Side-chain preferences of a minibinder for a Eubacteriales phage transcriptional regulator

This site on a phage transcriptional regulator from Eubacteriales presents aromatic and aliphatic side chains on helices, bordered by loops and charged groups. A binder has to cover the nonpolar surface while accommodating the polar groups around it.

Target sequence: MKIKLARVKLGLTQKELAKKVGISHVTLSKIEKGNYENLTLRTMLKLAAALKTTVQELFFSDEE

Starting design, an 89-residue minibinder: SRKAEQAVLRMAIQTIKSGPVSRIPKAAPRAVIKYLRKHGKGEKAIAEWHRLMAELARKGPGDKEVLAKLAKVHSELVRLAEEVLKANQ

Computed backbone of the complex, before any changes:
């Protein structure tokens, strides 16, 4: 949920963010739904950078 | 980079330690697992974690017996990850 909100706030589509981070659109869709099966530490870092926030805020804050 | 990845792993470890298994963001144990797999460690604990997550999905997110077993596996995953971090400093 937080990843999608941050992406939408920046006006990015899923395809645009996936391209920036270097992952597939399908992989990003899964990550936004909380499916971290294919999520690497590097991808976490890239997502945080692209979304102008921290890994802590995106992935390790309290569950909603 | 290696230093950045280690920092993310340390955040994940602290997150796992911060509260009961039922409240831990799922990204935290998965980050630890990815790190261990990258270093060829913890195959048994990782397999057990996946088995218990599947069991929790079947029985419901509040199943106390499964959550208790998951807590033990999380402790083992953290222990192994801390060992690998020490070895790679």
């Amino acid at each position: 949920m937080k990843i999608k909100l941050a992406r939408v706030k920046l006006g990015l589509t899923q395809k645009e963010l996936a391209k920036k981070v270097g992952i597939s659109h399908v992989t990003l869709s899964k990550i936004e739904k909380g499916n971290y099966e294919n999520l690497t530490l590097r991808t976490m870092l890239k997502l945080a950078a692209a979304l102008k926030t921290t890994v802590q805020e995106l992935f390790f804050s309290d569950e909603e | 980079s290696r230093k950045a990845e280690q920092a993310v792993l340390r955040m994940a470890i602290q997150t796992i330690k911060s509260g009961p298994v039922s409240r831990i963001p799922k990204a935290a144990p998965r980050a630890v697992i990815k790190y261990l797999r990258k270093h060829g460690k913890g195959e048994k604990a990782i397999a057990e974690w996946h088995r218990l997550m599947a069991e929790l999905a079947r029985k419901g997110p509040g199943d106390k017996e499964v959550l208790a077993k998951l807590a033990k596996v999380h402790s083992e995953l953290v222990r192994l990850a801390e060992e690998v971090l020490k070895a790679n400093q």

In the starting design, binder helix 1 lies across target Leu41, Leu45, Val55 and Phe60. The loop that follows also reaches Phe60, and helix 2 meets target Tyr36, Glu37, Leu41, Met44, Phe59 and Phe60. All structures, gains, losses and ties described here are computed, not measured. Each mutant is made from the working design, the best binder sequence up to that point, and compared with it.

G19K puts a lysine in the binder loop after helix 1, where the glycine has no steady contact with the target. The mutant is a better predicted binder, and the edit is carried forward. Lys19 forms a salt bridge with target Asp62, so the gain probably comes from reaching an acidic group that glycine has no side chain to engage.

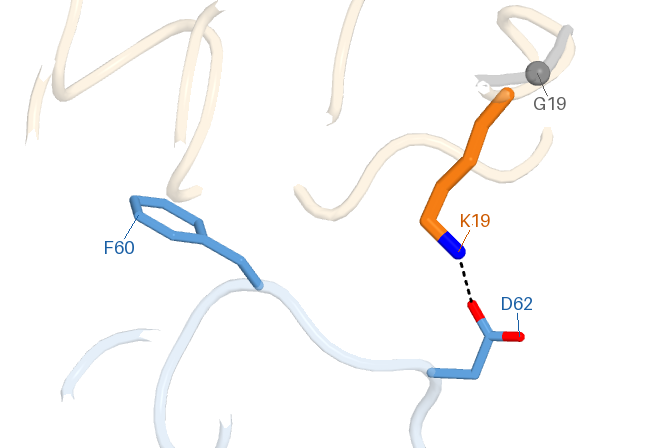
G19K is shown near target Phe60 and Asp62, with the old residue gray, the new side chain orange and target residues blue. Throughout, dashed lines are the polar contacts of just the one model drawn; the discussion ignores those that don't recur across predictions.

A31L enlarges an alanine in binder helix 2 that only grazes target Leu41, Met44 and Phe60. This mutant is predicted to bind far worse, so Ala31 stays. No reliable bound arrangement emerges. Light contact need not mean spare room, and leucine may hold the helix away from the target.

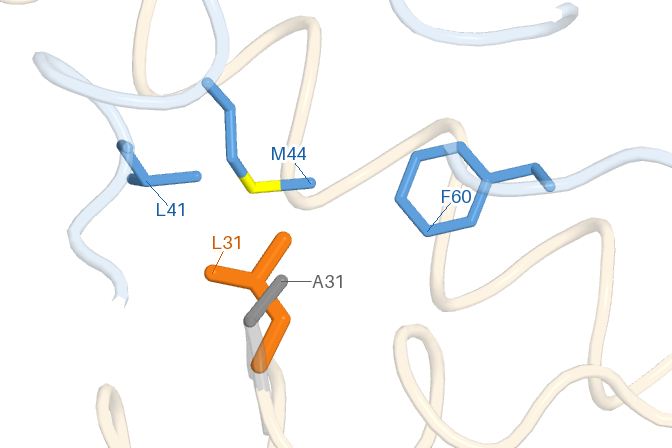
A31L is shown with target Leu41, Met44 and Phe60.

A27Q changes another helix 2 alanine, which rests against target Tyr36, Phe59 and Phe60. By the score the mutant is far inferior, and it is dropped. Its position on the target is uncertain. Glutamine plausibly crowds the aromatic rings and buries an amide where hydrogen-bond partners are scarce.

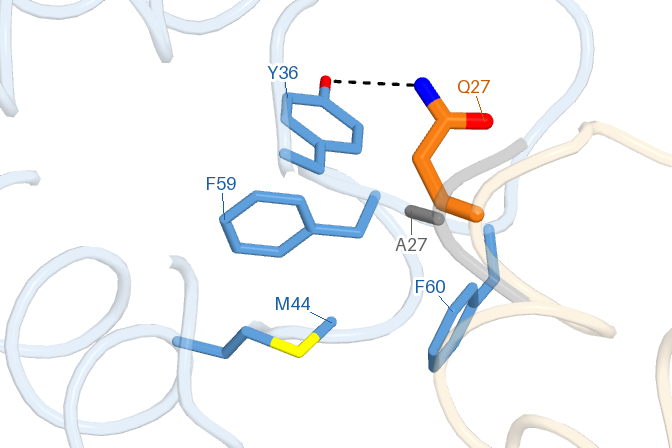
A27Q appears among target Tyr36, Met44, Phe59 and Phe60.

V73A shortens a valine in binder helix 4 that makes no lasting target contact. Predicted binding is about the same, and the working design keeps Val73. The alanine is also away from the interface, which probably explains the tie.

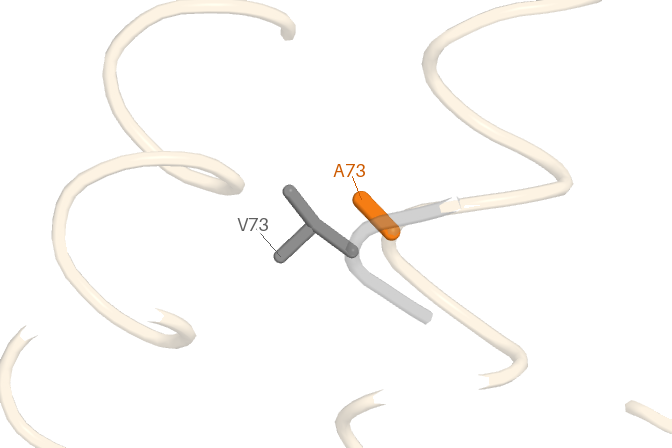
V73A is shown with no target residue close enough to draw.

A27Y places an aromatic ring where the binder's alanine meets target Tyr36, Phe59 and Phe60. The result is a far poorer predicted binder and is not kept. The complex cannot be modelled with confidence. Tyrosine suits aromatic neighbours chemically, but the space here seems too small for another ring.

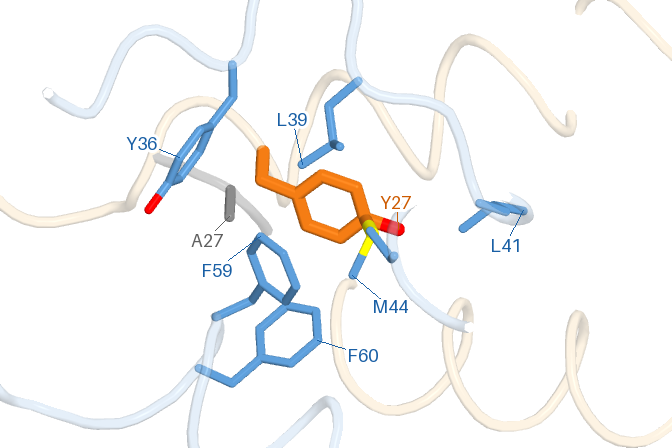
A27Y is shown with target residues including Tyr36, Met44, Phe59 and Phe60.

P25F replaces the loop proline just before binder helix 2, which lies against target Phe60. The mutant is predicted to bind far worse, and Pro25 remains. With no dependable pose, new contacts cannot be assigned. Proline restricts the backbone, so losing it may loosen the turn into the helix, and the larger ring may also fit badly.

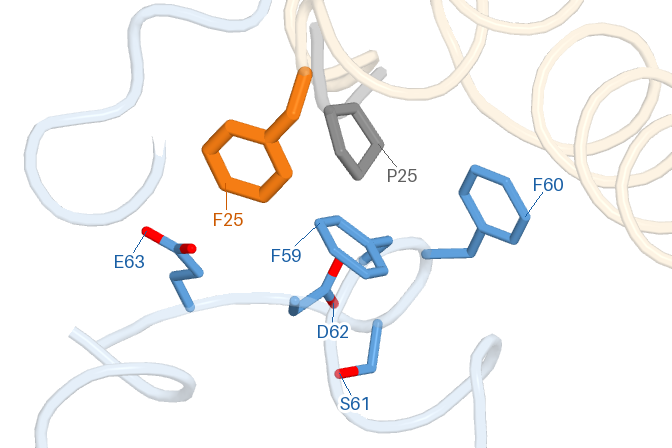
P25F is laid onto the earlier design's pose near target Phe59, Phe60, Ser61, Asp62 and Glu63.

L9V alters a leucine in binder helix 1 that has no consistent contact with the target. This mutant is superior by the score and becomes the working design. Val9 now touches target Leu41. Elsewhere, binder Ala31 gains contact with target Phe60, while binder Lys26 loses a hydrogen bond to the backbone of target Gly34. The shorter side chain may let the helices settle more snugly on the nonpolar surface.

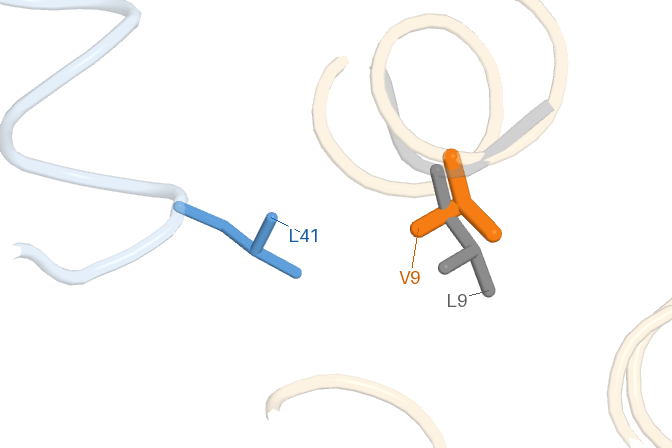
L9V is shown beside target Leu41.

P25K exchanges the binder proline that touches target Phe60 for a flexible, charged residue. It gives a far poorer predicted binder and is set aside. No convincing complex is obtained. Since lysine and phenylalanine fare alike, the likely common cause is loss of proline's compact shape and backbone constraint.

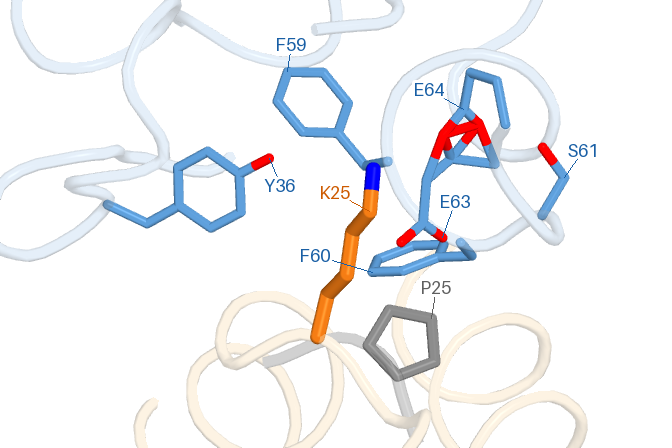
P25K appears with target residues including Tyr36, Phe59, Phe60 and Glu63.

R30A trims an arginine in binder helix 2 that leans on target Tyr36. The mutant is predicted to bind better, and Ala30 joins the working design. Alanine still touches Tyr36, binder Val8 gains contact with target Met44, and binder Lys26 recovers its hydrogen bond to the backbone of target Gly34. A methyl group appears sufficient here, and removing the long charged chain may allow a closer approach.

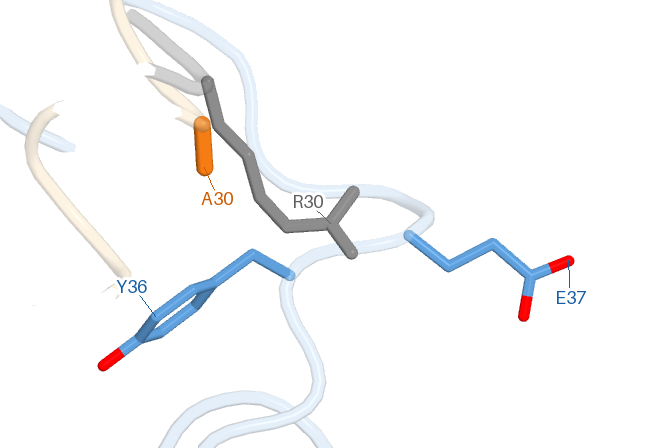
R30A is shown with target Tyr36 and Glu37.

A31D introduces a carboxylate where binder Ala31 now sits against target Met44 and Phe60. The mutant is far inferior by the score and is discarded. It has no well-defined placement on the target. Burying a charge among nonpolar groups is probably costly, and together with A31L this suggests that the position needs to be both small and nonpolar.

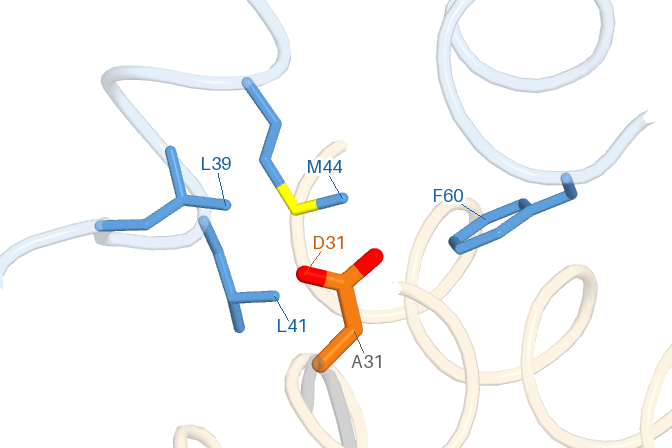
A31D is laid onto the earlier design's pose beside target Leu39, Leu41, Met44 and Phe60.

A4V adds bulk near the start of binder helix 1, where alanine contacts target Leu45. Predicted binding is far worse, so Ala4 is retained. Valine still touches Leu45, but binder Val8 loses target Met44. The branched side chain may nudge the helix outward, although this modest change in contacts does not fully explain so large a drop.

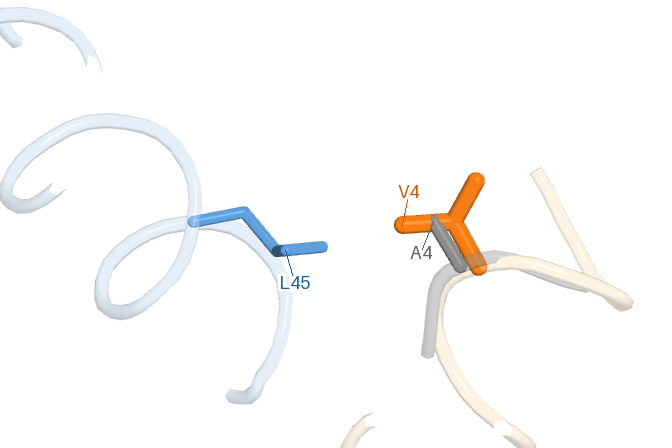
A4V is shown next to target Leu45.

E5R reverses the charge of a helix 1 glutamate that lies against target Leu41 and forms a salt bridge with target Arg42. This is a far poorer predicted binder, and Glu5 stays. The binder's new arginine keeps the Leu41 contact but loses the salt bridge. An attraction to Arg42 has probably become a repulsion.

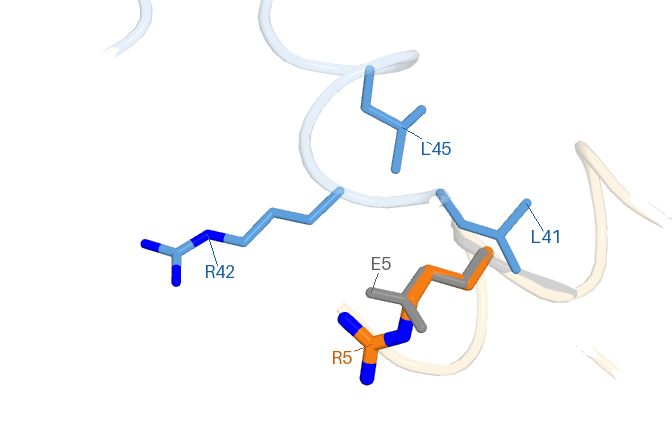
E5R appears with target Leu41, Arg42 and Leu45.

A27V puts a branched nonpolar residue in place of the binder alanine facing target Tyr36, Phe59 and Phe60. The mutant is predicted to bind worse and is not adopted. Valine keeps those contacts and binder Met11 gains target Gln56, but binder Pro25 and Ala31 both lose target Phe60. Even a little extra bulk seems to lift neighbouring residues away, though the penalty is milder than with glutamine or tyrosine.

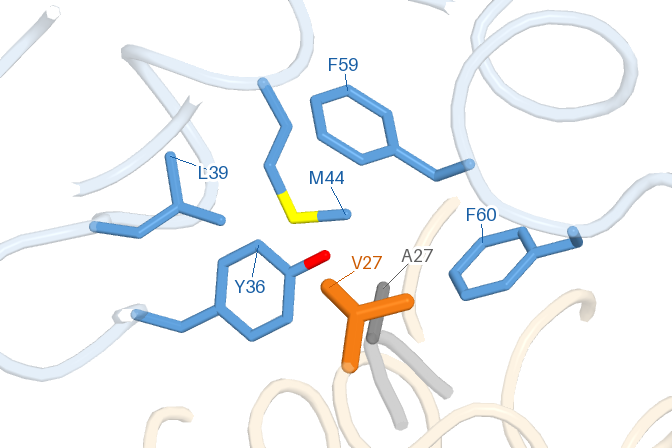
A27V is shown among target Tyr36, Leu39, Met44, Phe59 and Phe60.

M11Q/K26W edits both interface helices. Binder Met11 rests on target Phe60, while binder Lys26 touches target Tyr36 and hydrogen-bonds to the backbone of target Gly34. By the score the pair is far inferior, and neither edit is kept. No trustworthy pose results. A polar group beside Phe60 or a bulky indole beside the target loop could be responsible, but the effects cannot be separated.

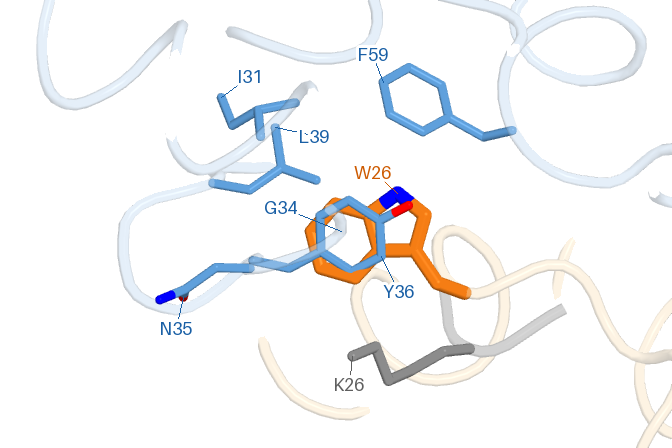
K26W is laid onto the earlier design's pose near target residues including Gly34, Asn35 and Tyr36.

M11T/K19D changes the binder methionine on target Phe60 and the lysine paired with target Asp62. The mutant is predicted to bind far worse, leaving the working design as it is. Thr11 touches target Gln56 and Phe60, but Asp19 has no steady partner. Binder Val8 also loses target Met44, and binder Thr15 loses Phe60. The broken salt bridge and altered helix packing may both contribute.

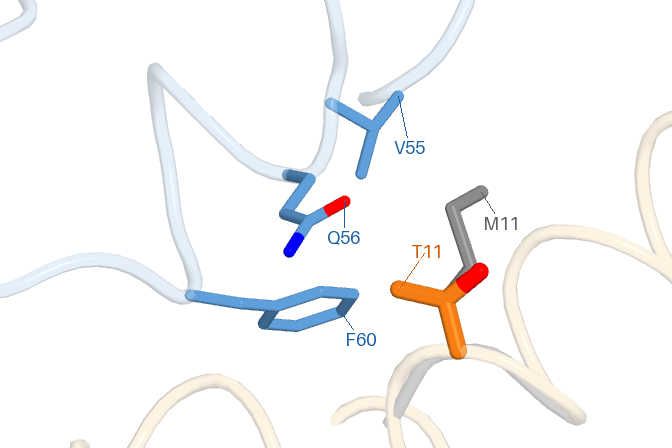
M11T is shown with target Val55, Gln56 and Phe60.

T15M lengthens a threonine in binder helix 1 that contacts target Phe60. The outcome is a poorer predicted binder, so Thr15 remains. Methionine still reaches Phe60, but binder Ala31 no longer does. The longer chain may disturb how the ring sits between the binder's helices.

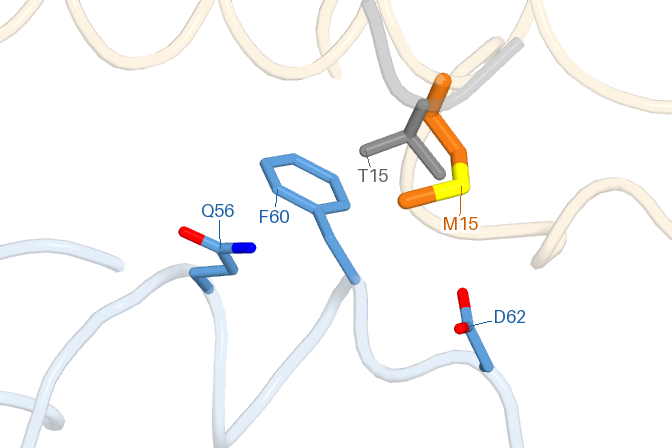
T15M appears beside target Gln56, Phe60 and Asp62.

M11N/Y35V replaces binder Met11, against target Phe60, and binder Tyr35, which meets target Leu41 from helix 2. The mutant is far inferior by the score and is dropped. Its bound arrangement is unresolved. Both edits remove nonpolar surface, and either could matter. Met11 is only ever changed alongside another residue, so its own importance remains uncertain.

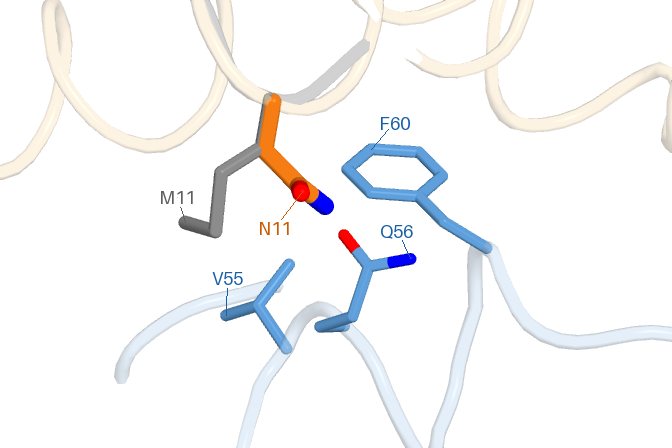
M11N is laid onto the earlier design's pose with target Val55, Gln56 and Phe60.

Y35M changes only the binder tyrosine that rests on target Leu41. The mutant is predicted to bind about equally well, and the working design keeps Tyr35. Methionine merely brushes Leu41, which suggests that close aromatic packing is not essential at this position.

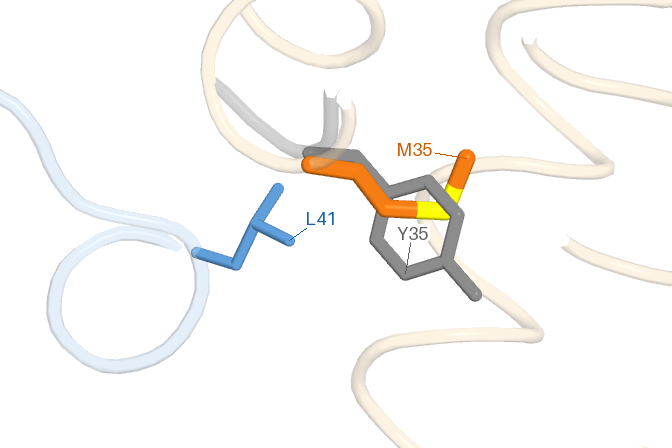
Y35M is shown beside target Leu41.

K34I/S75A replaces a helix 2 lysine that hydrogen-bonds to the backbone of target Tyr36 and Glu37, along with a helix 4 serine that has no regular target contact. This mutant is a better predicted binder, and both edits are kept. Ile34 lies against target Leu39, Thr40 and Leu41, binder Val8 gains Leu41, and Ala75 stays off the interface. The new packing plausibly outweighs the lost hydrogen bonding, but no mutant isolates either edit.

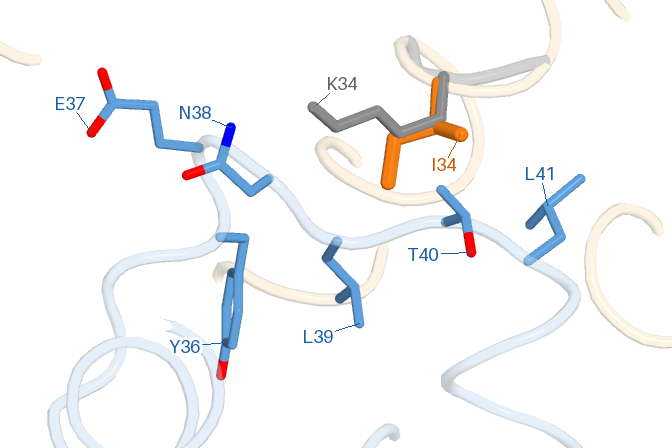
K34I is shown with target residues Tyr36 through Leu41.

The best design overall carries L9V/G19K/R30A/K34I/S75A. It is predicted to bind far better than the starting design, and its interface is modelled with confidence.

Final sequence: SRKAEQAVVRMAIQTIKSKPVSRIPKAAPAAVIIYLRKHGKGEKAIAEWHRLMAELARKGPGDKEVLAKLAKVHAELVRLAEEVLKANQ

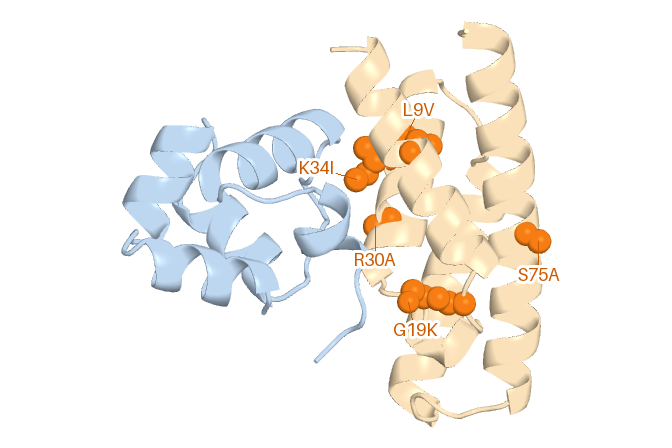
The whole final complex shows the target in pale blue and the binder in pale orange, with side chains that differ from the start as orange spheres.

The predictions favor a binder that closely surrounds target Phe60, here with Val8, Met11, Ala12, Thr15, Pro25, Ala27, Ala28 and Ala31. Among the residues tried, alanine is preferred at binder positions 27 and 31, proline at 25, and threonine over methionine at 15. Alanine is also favored at binder position 4, against target Leu45, and at 30, against target Tyr36. Around target Leu41, the best design supplies nonpolar side chains from Val8, Val9, Ile34 and Tyr35, with methionine an even substitute at 35.

At the edges, the predictions favor complementary charges: lysine at binder position 19 for target Asp62, which binder Arg23 also engages in the final model, and glutamate at position 5 near target Arg42, although that salt bridge is not present in every model. They weigh against added bulk at binder positions 4, 15, 27 and 31, a carboxylate at 31, a positive charge at 5, and replacement of Pro25.